Researcher: The target is a bacterial metallo-beta-lactamase domain-containing protein: MWQLPFENYTGELVFLQEGDFIEVGEDRLAVLLTPGHSPGSLSFYAEKEGFVIGGDVLFNGSVGRTDLPGGSFTTLFQSIQTKLFVLPDDTKVYSGHGPVTTIGFEKMNNPYVKLF

The starting binder is a nanobody, numbered sequentially along its chain: QVQLQESGGGLVQAGDSLRLSCTTSGSTSGILATGWFRQAPGEEREFGASILSNGSTSYADSVKGRFTISRDNAKNTVYLQMNSLKAEDTAVYYCAAKQVSYGGGLTVTNYWGQGTQVTVSS

Predicted structure:
């Protein structure tokens, strides 16, 4: 199982892995391992609030770069199909750049990762 | 370029089983996913099942528990095992594959077979 270090407010390293949760205020975010941009890329899913923070994984109409060391488009495609596109269609996707999108919109329209 | 050939369709009775095959040929490196879609008369093509290059599978709700997708890499063939067939499963079944290539930038391309007819009579 892939684990990534994460430093909390007390300075302790906390290893995060698929299926963990983190608490931010009253929000509970599920940790999703979504490699492809990098081997350690994570996404954070807030089920109650209906959003996912994907970082450099999934964008409106695009995806994260996979041509840097450790990147793989095949891996990114698999991450998106198995971890993100299984979320409810109205789940909002926040990334570091570009407009907010939804899982449903990208499943139907994304030129890189729509299944077919 | 990738070519897909479906086989195994035919006329069967409700309750029977049938196995479809999809053989890929041509330039097959970079295949990300292979899947099966179906189209009944007067309807849009609908997703049935898919298998990713890492073996992960997905199914439409209408076929879960009755259909199984699998792959034999030695034969470049993806199978759809269809059990407990119903009249509602009557359709043309299409194989599809998605390929990534890196020449001159990242390109993803979908390929489709010609389809094979499955007819389920009562």
């Amino acid at each position: 199982m892939w684990q990534l270090p994460f430093e909390n407010y007390t300075g302790e390293l906390v290893f995060l892995q698929e299926g963990d949760f983190i608490e931010v205020g009253e929000d509970r975010l599920a940790v999703l391992l979504t490699p492809g941009h990098s081997p350690g890329s994570l996404s954070f899913y807030a089920e109650k609030e209906g959003f996912v923070i994907g970082g450099d994984v999934l964008f409106n109409g695009s995806v994260g770069r996979t041509d840097l060391p450790g990147g793989s488009f095949t891996t990114l495609f698999q991450s998106i199909q198995t971890k993100l596109f299984v979320l409810p269609d109205d789940t909002k996707v926040y990334s570091g750049h570009g407009p907010v999108t939804t899982i449903g919109f990208e499943k139907m329209n994304n030129p890189y990762v729509k299944l077919f | 370029q990738v070519q897909l050939q479906e086989s195994g369709g035919g006329l069967v009775q409700a309750g029977d089983s049938l196995r479809l095959s999809c053989t890929t040929s041509g330039s097959t490196s970079g295949i990300l996913a292979t899947g099966w879609f179906r189209q009944a008369p007067g309807e849009e093509r609908e997703f049935g099942a898919s298998i990713l290059s890492n073996g992960s599978t997905s199914y439409a709700d209408s076929v879960k528990g009755r259909f199984t997708i699998s792959r034999d890499n030695a034969k470049n063939t993806v199978y759809l095992q269809m059990n407990s067939l119903k009249a509602e499963d009557t359709a043309v079944y299409y194989c599809a594959a998605k390929q990534v290539s890196y020449g001159g930038g990242l390109t993803v391309t979908n390929y489709w077979g010609q389809g094979t007819q499955v007819t389920v009579s009562s």

Where do they meet?

Modeller: The target offers Phe73, Thr74, Phe77, Gln78, Gln81 and Thr82 on a helical surface, beside loop residues including Tyr112, Lys114, Leu115 and Phe116. The structures and outcomes here come from comparing computed predictions, not from measurements.

Researcher: I'll name binder mutations and the target residues they face. Leu52 in CDR2 rests on Gln78 and Gln81, Ser50 grazes Leu115, and Ser56 grazes Thr82. What about Ser50 to Arg, Leu52 to Phe and Ser56 to Ile?

Modeller: That variant comes out far behind in the prediction. Phe52 shifts to target Phe77, Gln81 and Thr82, Ile56 meets Thr82, and binder Phe47 loses Leu115. The added bulk may disturb the fit.

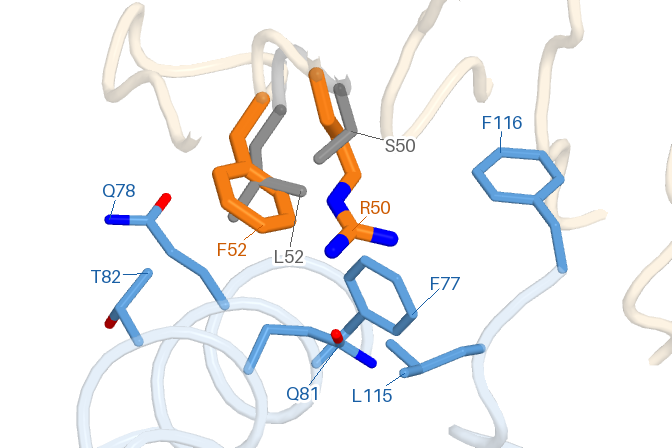
Leu52 to Phe and Ser50 to Arg, old side chains gray and new orange, near target Phe77, Gln81 and Leu115 in blue. Throughout, dashed lines are the polar contacts of just the one model drawn; the discussion ignores those that don't recur across predictions.

Researcher: And Leu32 to Val, Asn54 to Ser, Lys98 to Arg and Tyr102 to His? Leu32 covers Phe73, Thr74 and Phe77, Asn54 meets Gln78, and Tyr102 meets Phe73. Lys98 in CDR3 lies against Phe77, Leu115 and Phe116, hydrogen-bonding to Lys114's backbone.

Modeller: It is predicted to bind more weakly. Ser54 and Arg98 add hydrogen bonds, but Arg98 loses Leu115, and binder His102 and Val108 loosen from Phe73. Lost packing seems to outweigh the new bonds.

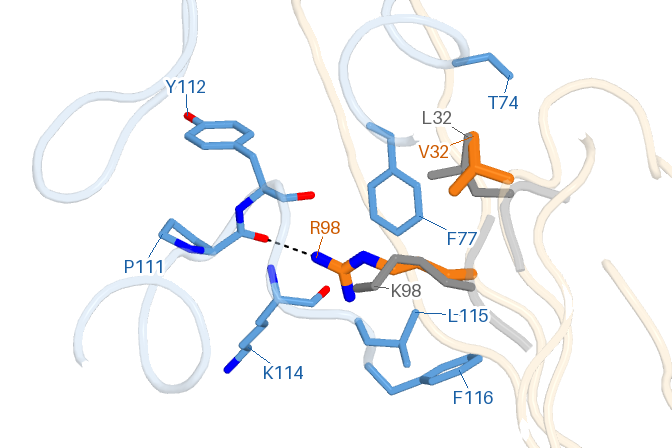
Lys98 to Arg and Leu32 to Val, near target Phe77, Pro111 and Lys114.

Researcher: In CDR2, Ser53 hydrogen-bonds to Gln78, while Ser58 has no stable partner. What of Ser53 to Lys and Ser58 to Phe?

Modeller: The pair outperforms the start in silico, giving a new working design. Lys53 gives up that bond, but binder Asn54 forms a backbone hydrogen bond with Gln78. Phe58 lies against Gln81 and Thr82, plausibly widening the buried surface.

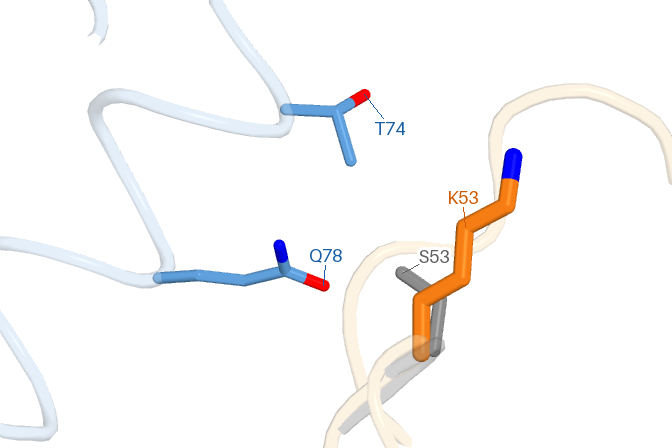
Ser53 to Lys, near target Thr74 and Gln78.

Researcher: Consider Phe58 to Leu, Val100 to Leu and Leu106 to Tyr. In CDR3, Val100 touches Phe73, and Leu106 touches Phe73 and Tyr112.

Modeller: This underperforms in silico. Leu58 only grazes the target, and Tyr106 hydrogen-bonds to Thr66 but leaves Tyr112. Either loss could matter, while Leu100 keeps Phe73.

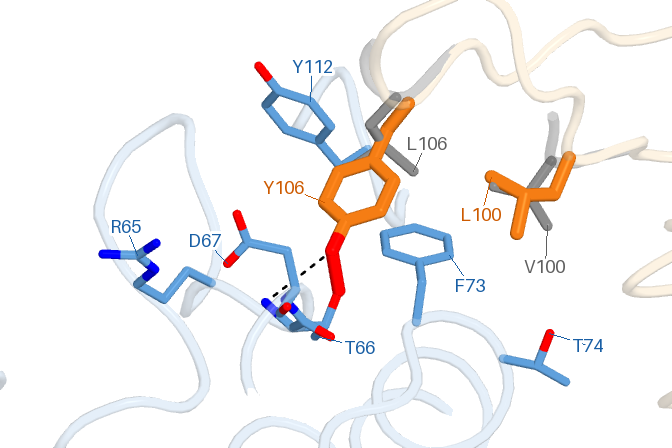
Leu106 to Tyr and Val100 to Leu, near target Thr66, Phe73 and Tyr112.

Researcher: Ala96 sits against Phe116, which Thr34 and Gly35 merely brush. What about Thr34 to Ile, Gly35 to Thr and Ala96 to Leu?

Modeller: The prediction is about level, so the working design stays. Leu96 contacts Phe116 while binder Lys98 and Asn110 lose it, suggesting a mere exchange of contacts.

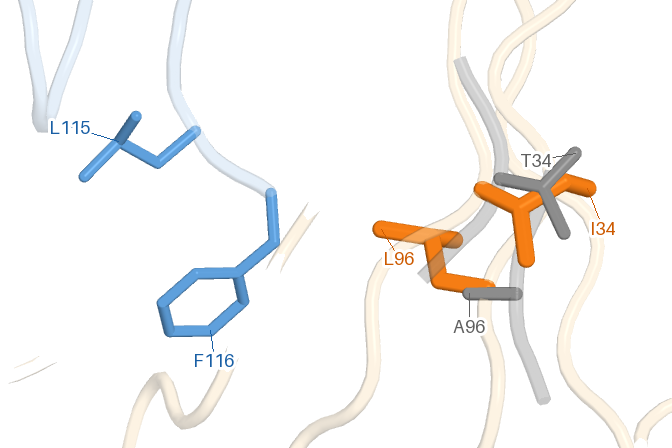
Ala96 to Leu and Thr34 to Ile, near target Leu115 and Phe116.

Researcher: How about Leu32 to Ser, Ala97 to Asn and Val100 to Ile? Leu32 and Val100 share Phe73, and Ala97 skims Phe116.

Modeller: It is much less likely to bind, by the model. Ser32 hydrogen-bonds to Thr74 and keeps Phe77 but loses Phe73. A small polar group probably covers this aromatic patch poorly.

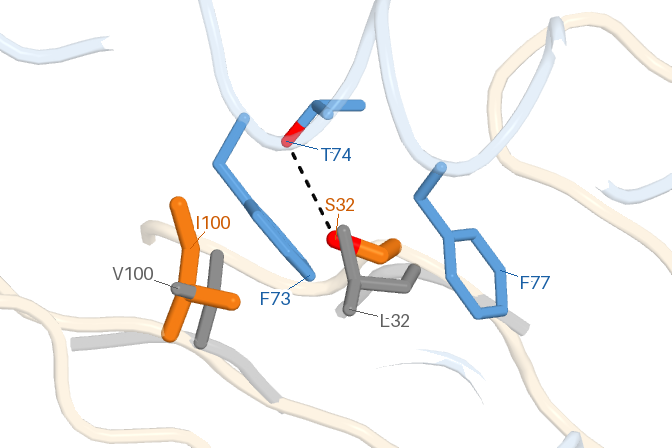
Leu32 to Ser and Val100 to Ile, near target Phe73, Thr74 and Phe77.

Researcher: Take Leu52 to Gly by Gln78, Ala96 to Leu by Phe116, and Val108 to Leu, where valine touches Phe73 and Tyr112.

Modeller: The variant falls far behind in the prediction, with no reliable placement. Leu96 was tolerated earlier, so I suspect the missing side chain at 52 or crowding at 108.

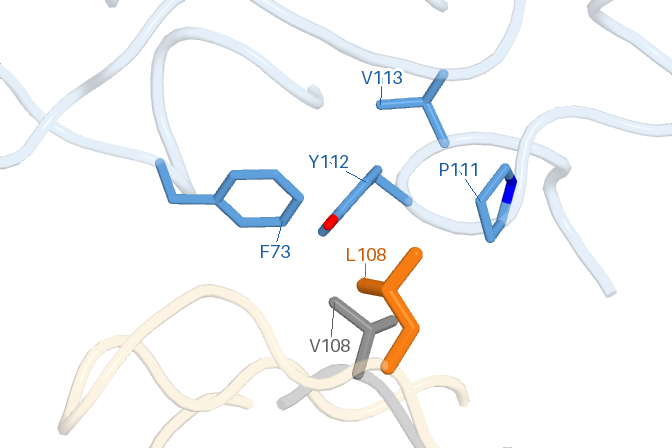
Val108 to Leu, overlaid on the earlier pose, near target Phe73 and Tyr112.

Researcher: Ala33 in CDR1 touches Phe77, Ser101 has no lasting contact, and Asn110 touches Phe116. What follows from Ala33 to Lys, Ser101 to Thr and Asn110 to Asp?

Modeller: It is predicted to bind more tightly, and all three carry forward. Lys33 spans Phe77 and Phe116 and hydrogen-bonds to Gln81, while Asp110 keeps Phe116. Lysine's long carbon chain and polar tip seem suited here, though its effect isn't isolated.

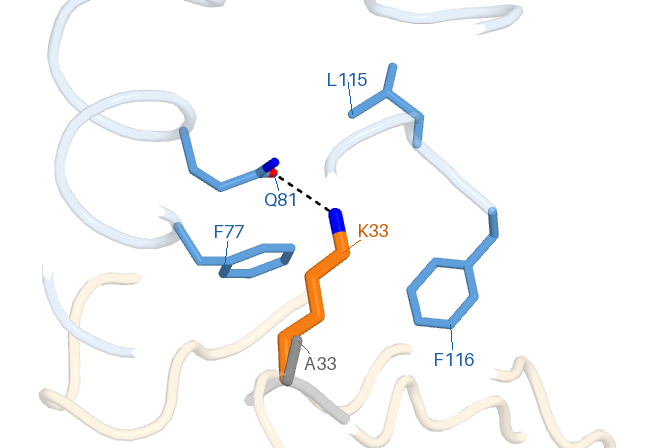
Ala33 to Lys, near target Phe77, Gln81 and Phe116.

Researcher: Then Lys33 to Asp at that spot, with Ala96 to His against Phe116 and Val100 to Thr against Phe73?

Modeller: Binding is far less likely, by the model, and the pose is uncertain. Aspartate lacks lysine's reach, and polar groups may suit these rings poorly.

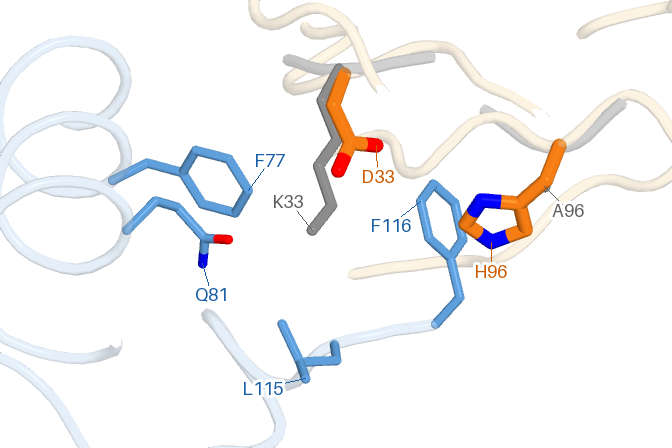
Lys33 to Asp and Ala96 to His, overlaid on the earlier pose, near target Gln81 and Phe116.

Researcher: What about Val100 to Leu, Tyr102 to Gln, Leu106 to Ile and Thr109 to Ser? Val100 and Leu106 press on Phe73, Tyr102 now only brushes it, and Thr109 has no regular partner.

Modeller: This comes out ahead in the prediction and becomes the working design. Leu100 and Ile106 keep the same partners, Gln102 and Ser109 have none, and binder Leu32 loses Phe73. The contacts don't explain the gain.

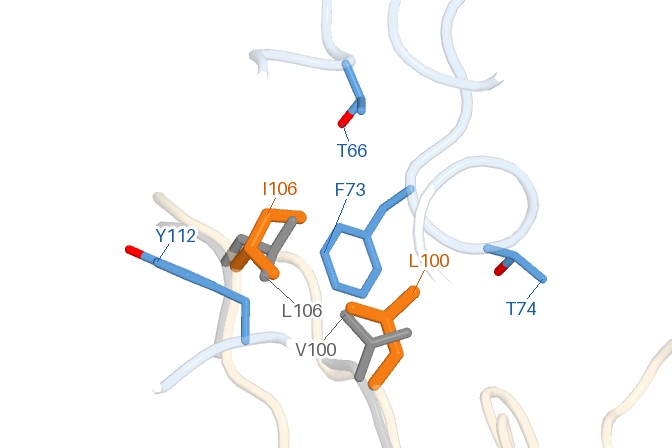
Leu106 to Ile and Val100 to Leu, near target Phe73 and Tyr112.

Researcher: Gly35 skims Phe116, Lys98 bonds to Lys114, and Leu100 meets Phe73. How do Gly35 to Met, Lys98 to Tyr and Leu100 to Ala fare?

Modeller: They underperform badly in silico. Tyr98 bonds to Phe116's backbone instead, and binder Lys33, Ala96 and Asp110 lose Phe116, perhaps through crowding.

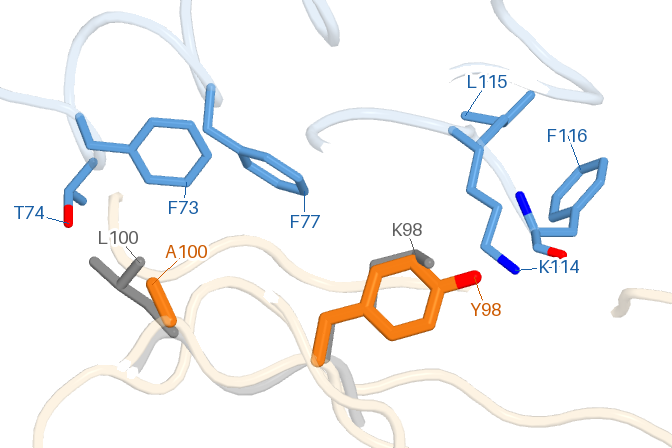
Lys98 to Tyr and Leu100 to Ala, near target Phe73, Lys114 and Phe116.

Researcher: And Leu32 to Tyr, Gly35 to Asn, Ser56 to Met and Ala97 to Phe? Leu32 covers Thr74 and Phe77, Ser56 skims Thr82, and the others skim Phe116.

Modeller: It is predicted to bind much more weakly, without a dependable pose. The larger side chains may not fit.

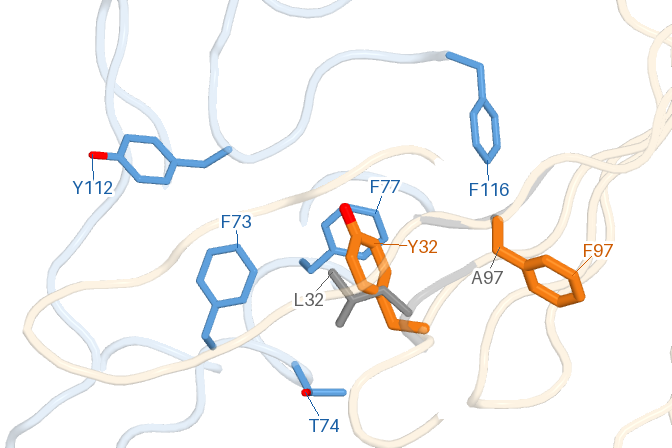
Leu32 to Tyr and Ala97 to Phe, overlaid on the earlier pose, near target Phe77 and Phe116.

Researcher: Consider Leu32 to Ile and Lys98 to Phe, both on Phe77, with Leu52 to Asn on Gln78 and Asp110 to Met on Phe116.

Modeller: That lands far behind in the prediction. Its contacts are uncertain, but phenylalanine cannot supply lysine's hydrogen bond, which may contribute.

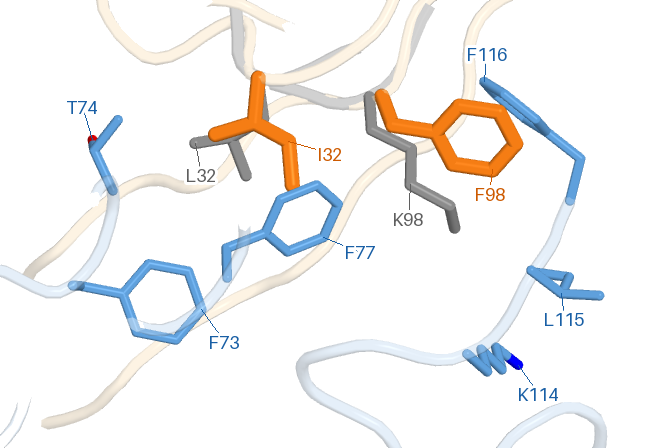
Lys98 to Phe and Leu32 to Ile, overlaid on the earlier pose, near target Phe77 and Lys114.

Researcher: Lys33 and Phe58 contact Gln81, Lys53 grazes Thr74 and Gln78, and Ile106 bridges Phe73 and Tyr112. What of Lys33 to Gln, Lys53 to Asp, Phe58 to Leu and Ile106 to Pro?

Modeller: Much weaker binding is predicted. Gln33 still packs but lacks the Gln81 bond, binder Asn54 loses its Gln78 bond, Leu58 makes only glancing contact, and Pro106 leaves Tyr112. These losses probably add up.

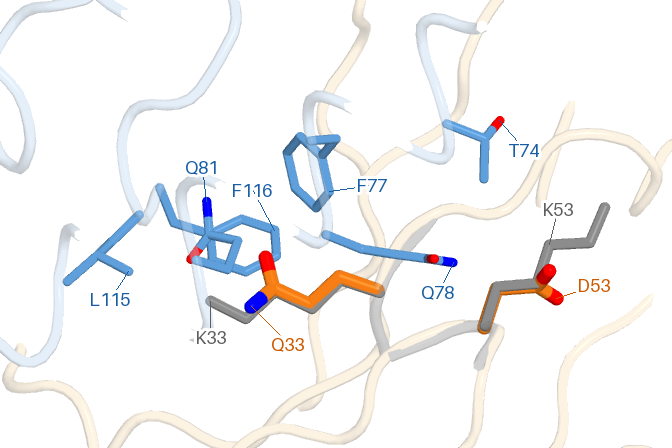
Lys33 to Gln and Lys53 to Asp, near target Phe77, Gln78 and Gln81.

Researcher: How about Lys53 to Leu beside Gln78, Ser56 to Asp and Phe58 to Ile beside Thr82, and Ala96 to Asp against Phe116?

Modeller: By the model, it is far less likely to bind, and no clear pose emerges. Burying a charge against Phe116 is one possible cost.

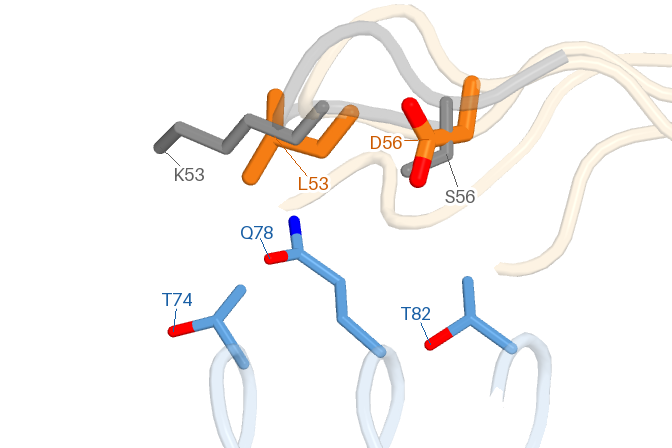
Lys53 to Leu and Ser56 to Asp, near target Thr74, Gln78 and Thr82.

Researcher: Leu52 and Asn54 hold Gln78, while Ala97 brushes Phe116 and Asp110 rests on it. What about Leu52 to Ser, Asn54 to Leu, Ala97 to Trp and Asp110 to Ile?

Modeller: The variant underperforms heavily in silico and cannot be placed reliably. Losing leucine's packing or adding tryptophan's bulk could be responsible.

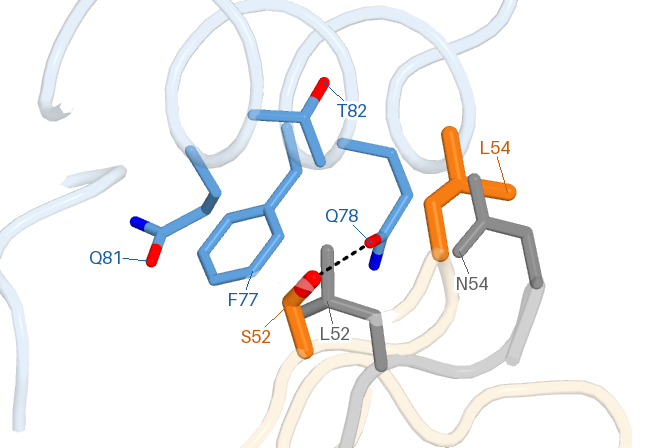
Leu52 to Ser and Asn54 to Leu, near target Gln78 and Gln81.

Researcher: Take Leu52 to Met and Phe58 to Trp, both on Gln81, Lys98 to Arg on Phe116, and Val108 to Ile on Tyr112.

Modeller: Although each keeps its chemical class, together they come out far behind in the prediction. Shape may matter, but there are no trustworthy contacts to explain it.

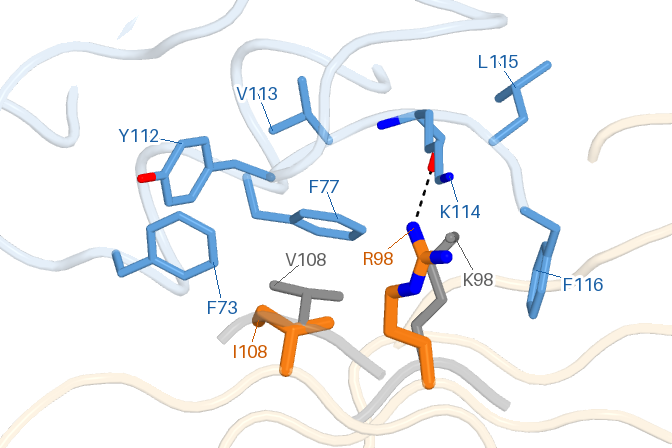
Lys98 to Arg and Val108 to Ile, near target Phe73, Tyr112 and Phe116.

Researcher: Leu32 and Lys33 share Phe77, and Leu52 lies on Gln78 and Gln81. What of Leu32 to Gly, Lys33 to Tyr and Leu52 to Phe?

Modeller: It is predicted to bind far more weakly, with its placement unresolved. Glycine removes a packing side chain, and the new rings may crowd the helix.

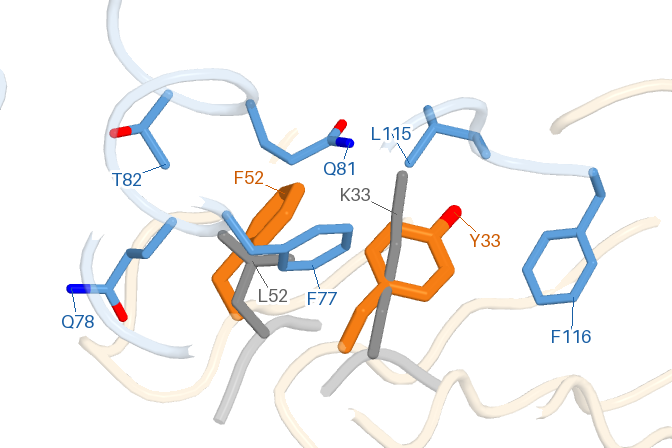
Leu52 to Phe and Lys33 to Tyr, near target Phe77, Gln78 and Gln81.

Researcher: Which design is best overall?

Modeller: The working design, with new binder residues Lys33, Lys53, Phe58, Leu100, Thr101, Gln102, Ile106, Ser109 and Asp110. It comes out far ahead of the start in the prediction, with a confidently modelled interface: QVQLQESGGGLVQAGDSLRLSCTTSGSTSGILKTGWFRQAPGEEREFGASILKNGSTFYADSVKGRFTISRDNAKNTVYLQMNSLKAEDTAVYYCAAKQLTQGGGITVSDYWGQGTQVTVSS

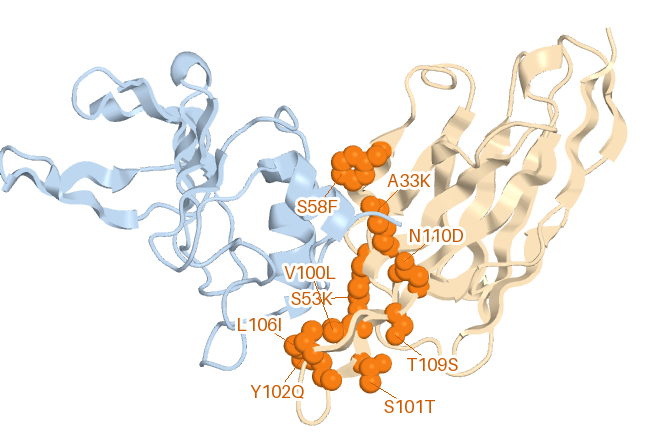
The whole final complex, target pale blue and binder pale orange, with mutated side chains as orange spheres.

Researcher: What does this target want from a binder?

Modeller: The predictions favor close cover of its aromatic rings. Aliphatic binder residues at 100, 106 and 108 surround target Phe73, the latter two also meeting Tyr112, and binder Leu32 covers Phe77. Target Phe116 sits among binder Phe37, Ala96, Asp110 and Trp112. Lysines at binder 33 and 98 lie along Phe77 and Phe116 while hydrogen-bonding to Gln81 and the Lys114 backbone, respectively. Binder Leu52, Asn54 and aromatic Phe58 cover the helix from Gln78 to Thr82.

Mutations came in groups, so single-position lessons are inferences. Still, the predictions favor keeping both lysines, Leu32, Leu52 and Phe58, avoiding polar residues at 96 and larger ones at 97, and not trading packing against the rings for extra hydrogen bonds.